The target is a DUF771 domain-containing protein from Lactobacillaceae.

Target sequence, whose residues carry no prefix: MSVLLEILKSATPAERQEAAKMLKPYLTVEEKPQKPLRFLSTKEFKARLPRQKNEAWIRDVLLEREPILKQWVYGLHGGKGVKVRFDPAAVDWVLEHRHEIDWRG

Starting antibody Fv, with heavy (H:) and light (L:) chains each numbered sequentially: VH: QVQLQQPGAELVKPGASVKLSCKASGYTFENYKMNWVKQRPGQGLEWIGNIVPQIGMYHYNEKFKNKATLTVDTSSSTAYMQLSSLTSDDSAVYYCANSYGGLYYWGQGTLVTVSA VL: DIVMTQAAPSVPVTPGESVSISCRSSKSLLFTPNNHLLYWFLQRPGQSPQLLIYRASNRFSGVPDRFSGSGSGTAFTLRISRVEAEDVGVYYCLQRMQIPKTFGAGTKLELK

Here is the predicted structure of the unmutated complex.
């Protein structure tokens, strides 16, 4: 372990990229969660936005302007007492596309 | 080893309903979404919908929202899809596939034949 | 709906050749930097589909390294180097960026 770290510390950026390619077969990373899937409430989703918006705006305006987000939102039309749940992937999408979102209103 | 077990075939009459099962093993059932996919003979793949076992909530492809009903039984790690008001257009292979993002592992499919 | 287009319905190939299969989406599939929600599947004759490539460029577990995925935005390519007889079947792309999830119509790889 320490010998490998010393080699990487002295490596050029190009050498580090080659080392990463050589190590890739030994890094078995499959597309699956490392933690239990944890859905967010609307309050938790709101807290992660790059703009301050109330919960009603999120449900009634954001999701209509960016309908692609609906794939990560559950319970949206479930009536009174049904809690809305957000897949954390919705946060990632909003942050990546924040400059394309119309935040007015 | 992840496995999704589906019955091989179902023969049903027009107008009836059928409930297809997909029994999961080899992973924590509640941590993944379960998807259902239709394939008519010699044709491509259509996504029907998914269900999230942890919260019991789902999405449907609008095309199938009045045809398919998705449920789960977490105690038996089994997902179900009920198809209602069957017609010859519903004759197809129906796959279940688990996902967190992509459709990682697929069942072998259930061939549904709707015949008088 | 996001339309997924695989322009070639079939591709004839000689064993040992390399081949590319194209897939285009009607909207960008960019999720986060260098992460596109585009997936490739192979359906061999008489079998269920199996995942080959996830998030445009990552090989799924157990998939041979002769399979590789590339592309960005709306244009994606599956490359198969040194095609083998076991590679015959129908290749589908899938987007999961938007509901409904949609597949391309498929590209059949056939031996000449």
């Amino acid at each position: 372990m320490s010998v490998l770290l010393e080699i990487l510390k002295s490596a050029t950026p190009a050498e580090r990229q080659e080392a990463a390619k050589m190590l890739k077969p030994y890094l078995t990373v499959e597309e699956k969660p490392q933690k239990p899937l944890r859905f967010l409430s609307t309050k938790e989703f709101k807290a992660r936005l790059p703009r301050q918006k109330n919960e009603a705006w999120i449900r009634d305006v954001l999701l209509e302007r960016e309908p692609i987000l609906k794939q990560w939102v559950y319970g949206l039309h479930g009536g009174k007492g049904v809690k809305v749940r957000f897949d954390p992937a919705a946060v990632d999408w909003v942050l990546e596309h924040r400059h394309e979102i119309d935040w007015r209103g | 080893q992840v496995q999704l077990q589906q019955p091989g075939a179902e023969l049903v009459k027009p107008g009836a309903s059928v409930k297809l099962s997909c029994k999961a093993s080899g992973y924590t059932f509640e941590n993944y979404k379960m998807n259902w996919v239709k394939q008519r003979p010699g044709q491509g793949l259509e996504w029907i919908g998914n269900i999230v076992p942890q919260i019991g909530m789902y999405h449907y492809n609008e095309k199938f929202k009045n045809k398919a009903t998705l449920t789960v039984d977490t105690s038996s790690s089994t997902a179900y899809m009920q198809l209602s008001s069957l017609t010859s257009d519903d004759s197809a292979v129906y796959y279940c596939a688990n996902s967190y993002g992509g459709l990682y592992y697929w069942g072998q499919g259930t061939l549904v034949t709707v015949s008088a | 709906d996001i339309v997924m287009t695989q322009a070639a319905p079939s591709v004839p190939v000689t064993p040992g050749e390399s081949v590319s299969i194209s897939c285009r989406s009607s909207k960008s599939l960019l999720f986060t930097p260098n992460n596109h929600l585009l997936y490739w599947f192979l359906q061999r004759p008489g079998q269920s589909p199996q995942l080959l490539i996830y998030r445009a460029s990552n090989r799924f577990s157990g998939v041979p390294d002769r399979f590789s995925g590339s592309g960005s935005g709306t244009a994606f390519t599956l490359r198969i180097s040194r095609v083998e007889a076991e590679d015959v079947g129908v290749y589908y792309c899938l987007q999961r960026m938007q509901i409904p999830k949609t597949f391309g119509a498929g590209t059949k790889l056939e031996l000449k």

Every structure and every effect on binding here is computed, not measured.

The first round combines H:Y32->E, H:K33->L and L:M97->L, and the variant is predicted to bind worse than the starting design, which remains the reference. Originally, H:Y32 rests against K32 and P33, while H:K33 touches L37, hydrogen-bonds to Y74 and forms a salt bridge with D87. L:M97 lies against I68. Leucine cannot replace lysine's polar bonds, a plausible cost, but the model cannot place the variant reliably and no single swap can be blamed.

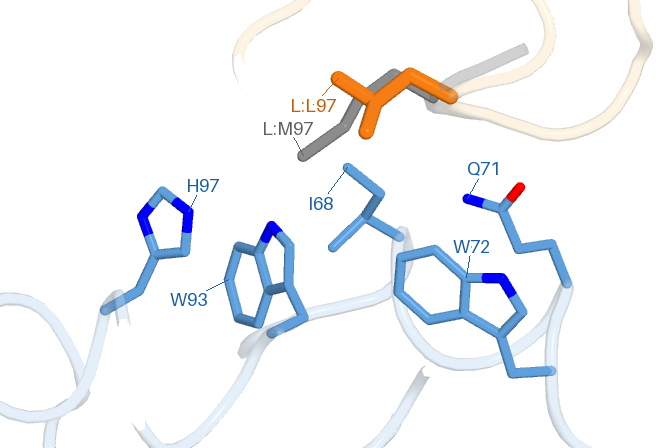
L:M97->L near I68, Q71 and W72, with the old side chain in gray, the new one in orange and target residues in blue. Throughout, dashed lines are the polar contacts of just the one model drawn; a bond that most other predictions lack is treated as absent in the text.

Next, H:Y100->N and H:Y104->L together leave predicted binding about the same. In CDR-H3, the shorter H:N100 keeps P33 but no longer reaches L37. H:L104 lies against E30 and E31, without tyrosine's hydrogen bond to the E31 backbone. Neither ring seems essential here, and the reference stays.

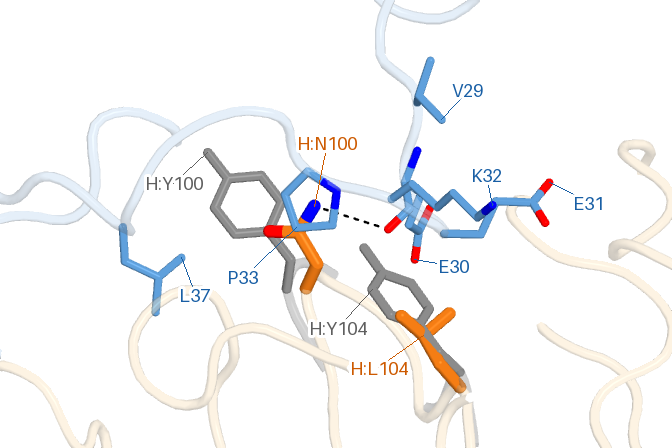
H:Y100->N and H:Y104->L beside E30, E31, P33 and L37.

With H:G101->Y and L:R96->K, the model again sees little difference, and neither swap is kept. Both positions are marginal in this pose: the new tyrosine grazes Q34 where glycine grazed E31, and the lysine only brushes Q71. Nearby, H:Y32 shifts from P33 to P36, and some packing on E31 is lost. The added ring apparently finds little to grip.

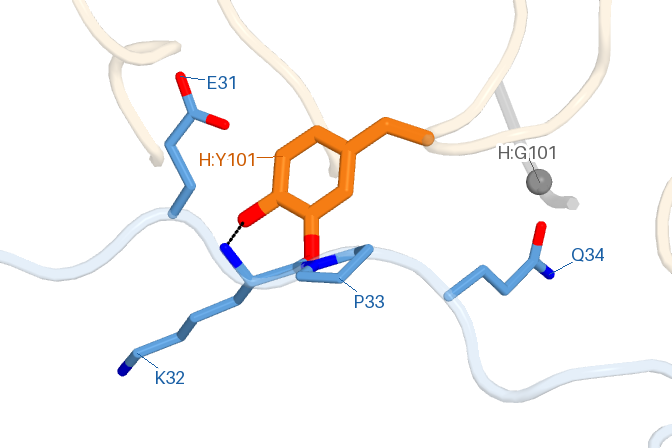
H:G101->Y near E31, P33 and Q34, with the old binder laid onto the new pose.

The pair H:K33->Y and H:Y100->R is predicted to strengthen binding and becomes the reference. In CDR-H1, H:Y33 trades the D87 salt bridge for a hydrogen bond and spreads its ring over L37, F39 and Y74. H:R100 keeps the packing on P33 and L37 and adds a hydrogen bond to the K35 backbone. Further hydrogen bonds appear from H:N31 to the L37 backbone and from H:N50 to Y74. Both new side chains combine a nonpolar surface with a polar tip, which probably suits these loops, though their contributions cannot be separated.

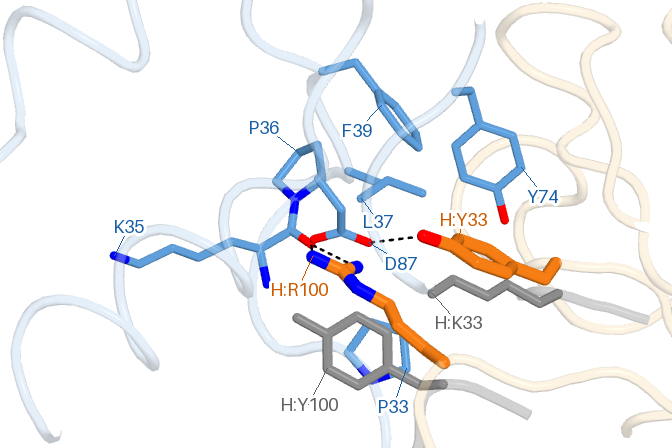
H:K33->Y and H:Y100->R among P33, K35, L37, F39, Y74 and D87.

Swapping H:I55->P along with L:F31->R makes the design far less likely to bind, by the model, and both are dropped. In the reference, H:I55 covers F39, Y74 and R85, and L:F31 sits against W72 and W93. No dependable pose emerges for the variant. Proline may distort CDR-H2, and arginine puts a charge where a ring met two tryptophans; either could be responsible.

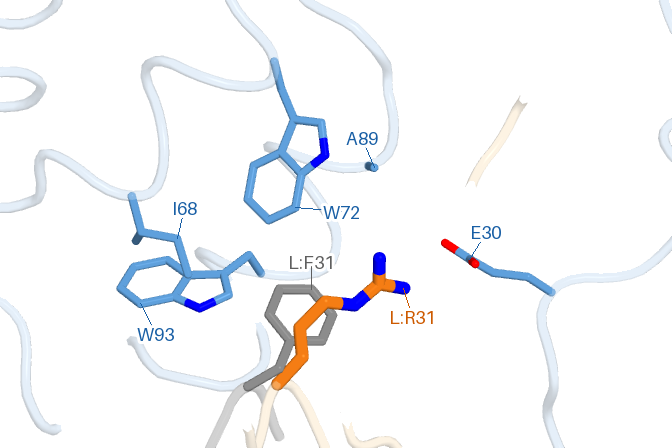
L:F31->R near I68, W72, A89 and W93.

On its own, H:Y33->T is predicted to weaken binding sharply and is discarded. Threonine holds no stable contact with the target, so the packing on L37, F39 and Y74 goes, along with the bond to D87. H:N31 also lets go of P36 and L37, and H:G102 of E31. This isolated swap suggests that position 33 needs reach and bulk, and that a hydroxyl on a short side chain is not enough.

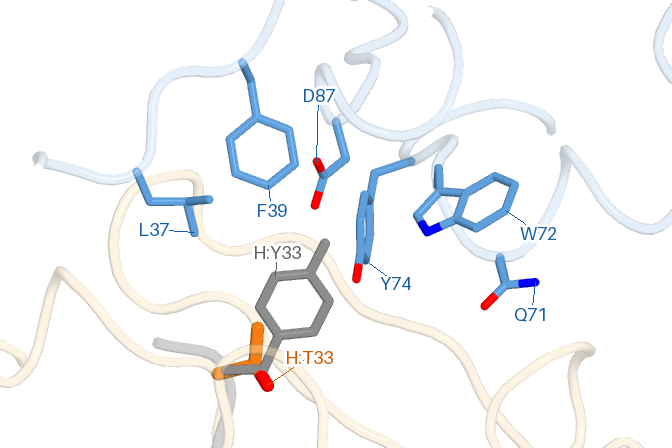
H:Y33->T facing L37, F39, Y74 and D87.

The round with H:N50->Y and L:Q98->N underperforms the reference in silico and is set aside. H:Y50 keeps the hydrogen bond to Y74 and adds packing there, while light position 98 stays peripheral. Elsewhere, however, H:H59 loses its bond to the V73 backbone, and H:G102 and L:Y39 lose theirs to E31. The larger ring may nudge the target out of register, offsetting a local gain.

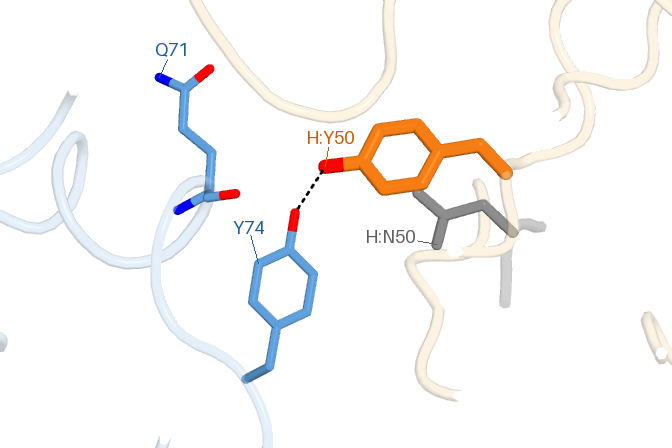
H:N50->Y beside Q71 and Y74.

Together, H:R100->L and H:Y104->K are predicted to bind much more weakly, so the reference holds. Leucine cannot reproduce arginine's bond to the K35 backbone, and lysine replaces a ring that packed on and hydrogen-bonded to E31. Although lysine might seem a natural partner for glutamate, the model finds no convincing pose. Both positions tolerated other swaps earlier, so the cause is uncertain.

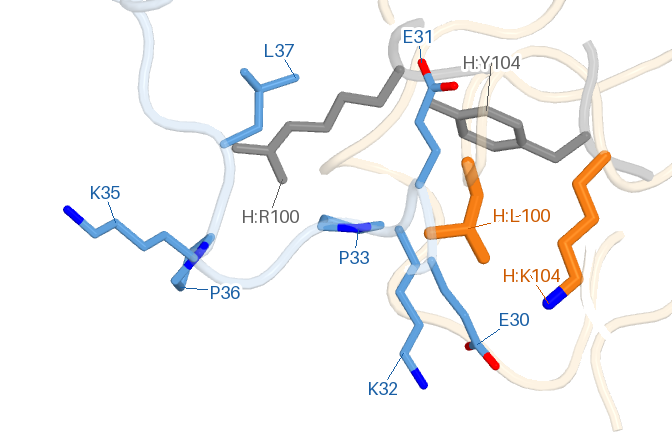
H:R100->L and H:Y104->K near E31, P33, K35 and L37, with the variant laid onto the earlier design's pose.

L:T32->V with L:Y54->L makes no clear difference in silico and is not carried forward. Valine settles against E96, which threonine only skimmed. The framework leucine gives up tyrosine's packing on E30 and E31 and its bonds to the V29 and E30 backbone. Meanwhile, H:Y104 and L:Y39 move their hydrogen bonds from E31 to E30, suggesting that the neighboring glutamates can stand in for each other.

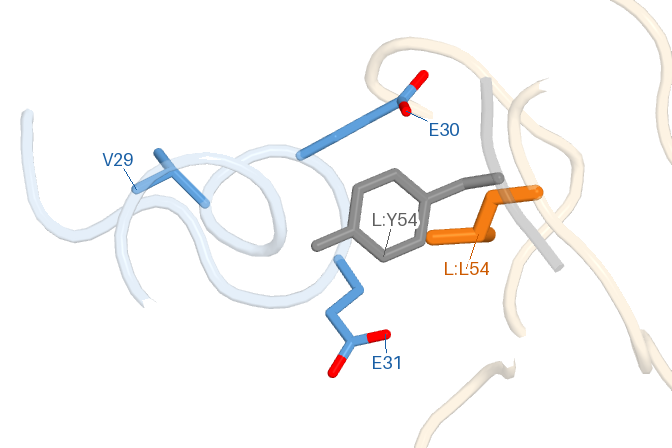
L:Y54->L alongside V29, E30 and E31.

A round of H:Q54->E, H:R100->Y and L:T32->S is predicted to bind far worse and is rejected. With no trustworthy pose, only the old contacts offer clues. H:Q54 bonds to the L37 backbone, and glutamate cannot donate a hydrogen bond as glutamine does. Restoring H:Y100 presumably forfeits the K35 bond, although the starting design docked with that tyrosine. L:T32 has little contact to lose.

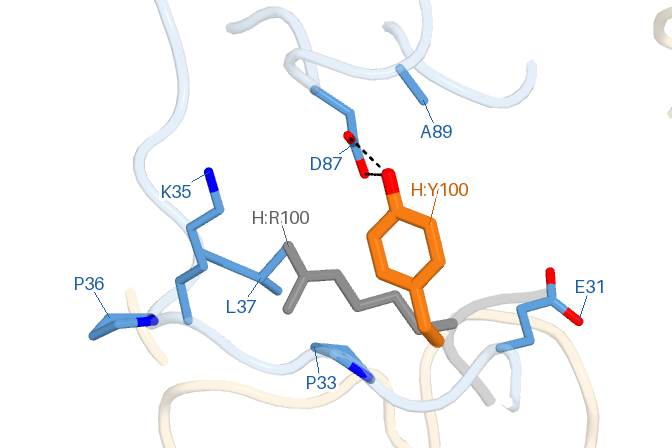
H:R100->Y near P33, K35, P36 and L37.

After H:Y33->L and L:T32->H, the design is less likely to bind, by the model, and the reference is unchanged. Histidine gains packing on E96, but leucine only brushes L37 and Y74, losing F39 and D87. H:I55 also comes away from Y74. Taken with the threonine result, this suggests that neither a hydroxyl nor hydrophobicity alone can replace tyrosine at position 33.

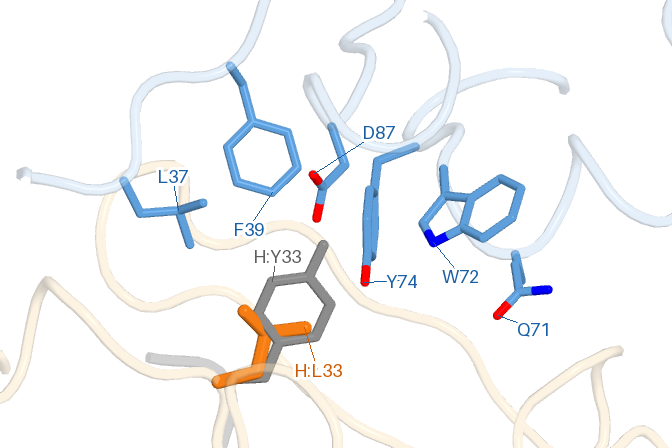
H:Y33->L facing L37, F39, Y74 and D87.

The single swap H:N31->D has essentially no predicted effect and is not adopted. Aspartate is nearly the same shape as asparagine, and the residue keeps both its contact with P36 and its hydrogen bond to the L37 backbone. The added negative charge appears to be tolerated without being useful.

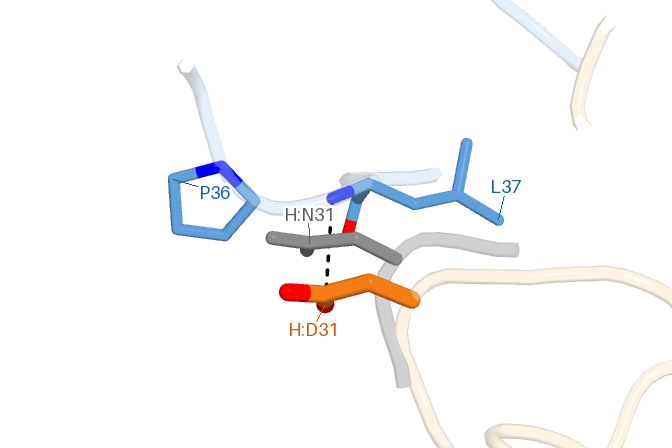
H:N31->D next to P36 and L37.

L:F31->H also performs on a par with the reference in silico, so phenylalanine stays. The smaller ring still meets W72 and W93, and it adds packing and a hydrogen bond to A89, the latter through that residue's backbone. Across the interface, several hydrogen bonds to E31 vanish while L:R55 gains a salt bridge with E30. These changes may cancel, and the site seems to accept a polar ring.

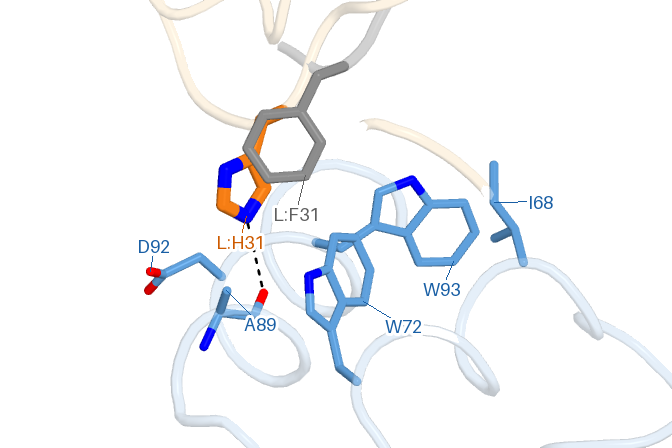
L:F31->H near W72, A89 and W93.

Combining H:N31->D, H:Y58->A and L:M97->F outperforms the reference in silico, and all three carry forward. H:D31 holds the same contacts as before, and position 58 only grazes Y74 with either side chain. In CDR-L3, L:F97 preserves methionine's packing on I68 and its backbone bond to Q71. The one addition is L:F60 against K32. Since H:N31->D was neutral alone, the other swaps or the combination probably matter, but the contacts do not show how.

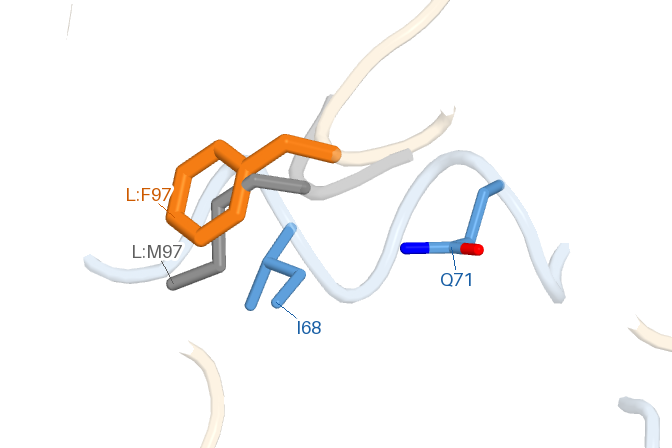
L:M97->F beside I68 and Q71.

With H:V52->A and L:I99->L, the design is predicted to bind more tightly, making it the new reference. Alanine still touches F39 and Y74, and leucine still rests on Q71. Around them, H:Q54 exchanges a bond to the F39 backbone for packing on that residue, and H:H59 gains a bond to the K70 backbone. These small changes of shape may let the surfaces seat better, though neither swap is tested alone.

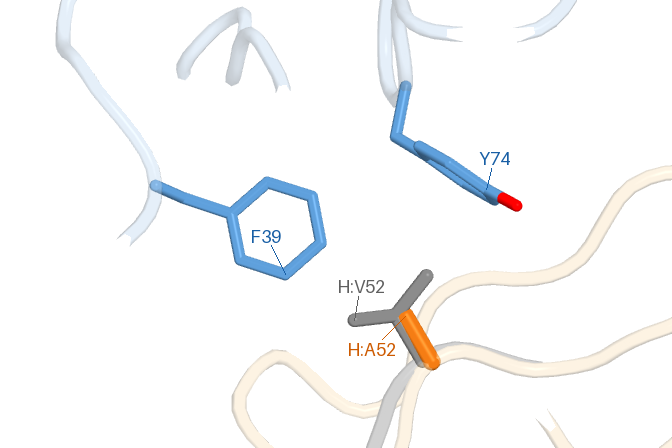
H:V52->A against F39 and Y74.

L:F31->Y, made alone, is predicted to bind better and is kept. Tyrosine retains the W93 packing and the backbone hydrogen bond to H97 that this CDR-L1 position has by now acquired, but it leaves W72. L:F97 now reaches W93, and the L:R96 backbone bonds to Q71, while L:R55 releases V29. The new hydroxyl has no evident partner, so the benefit may come from a resettling of the light chain.

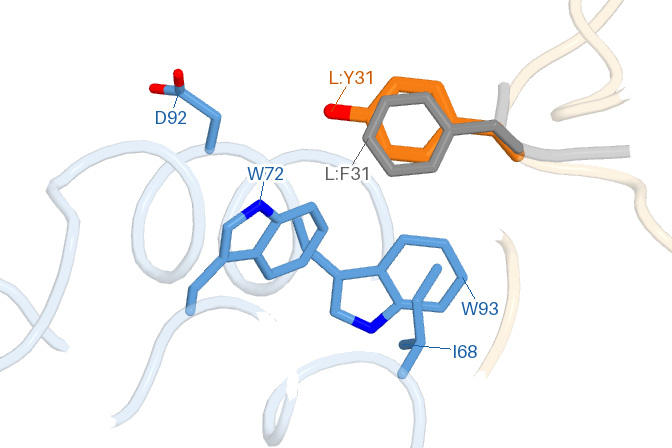
L:F31->Y among I68, W72, D92 and W93.

This design is the best overall, with a confidently modelled interface and far better predicted binding than the start. It carries H:N31->D, H:K33->Y, H:V52->A, H:Y58->A, H:Y100->R, L:F31->Y, L:M97->F and L:I99->L.

Final sequence: VH: QVQLQQPGAELVKPGASVKLSCKASGYTFEDYYMNWVKQRPGQGLEWIGNIAPQIGMAHYNEKFKNKATLTVDTSSSTAYMQLSSLTSDDSAVYYCANSRGGLYYWGQGTLVTVSA VL: DIVMTQAAPSVPVTPGESVSISCRSSKSLLYTPNNHLLYWFLQRPGQSPQLLIYRASNRFSGVPDRFSGSGSGTAFTLRISRVEAEDVGVYYCLQRFQLPKTFGAGTKLELK

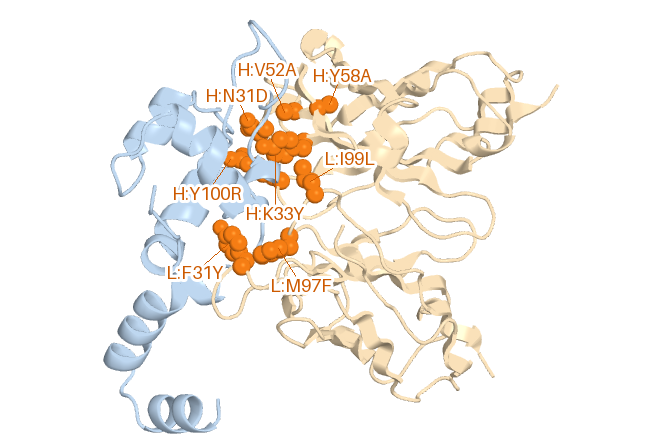
The whole final complex, with the target in pale blue, the binder in pale orange and side chains that differ from the start as orange spheres.

Against this target, the predictions most clearly favor tyrosine at H:33, covering L37, F39 and Y74 while hydrogen-bonding to D87. Around it, they favor compact nonpolar residues at H:A52 and H:I55, with hydrogen-bonding side chains at H:N50, H:Q54 and H:H59. The long H:R100 suits the P33 to L37 loop, whose backbone offers polar partners. H:G102, H:Y104, L:Y39 and L:R55 surround E31, although individual bonds there appear exchangeable. On the target's helices, the predictions favor a ring at L:31 against W93, preferably tyrosine, and accommodate L:F97 against I68 and W93 and L:L99 against Q71.

The main thing to avoid is a short or purely aliphatic residue at H:33. Proline at H:55, arginine at L:31, glutamate at H:32 or H:54, tyrosine at H:50, lysine at H:104 and leucine or tyrosine in place of H:R100 also warrant caution, though each appeared in a weaker prediction only alongside other swaps.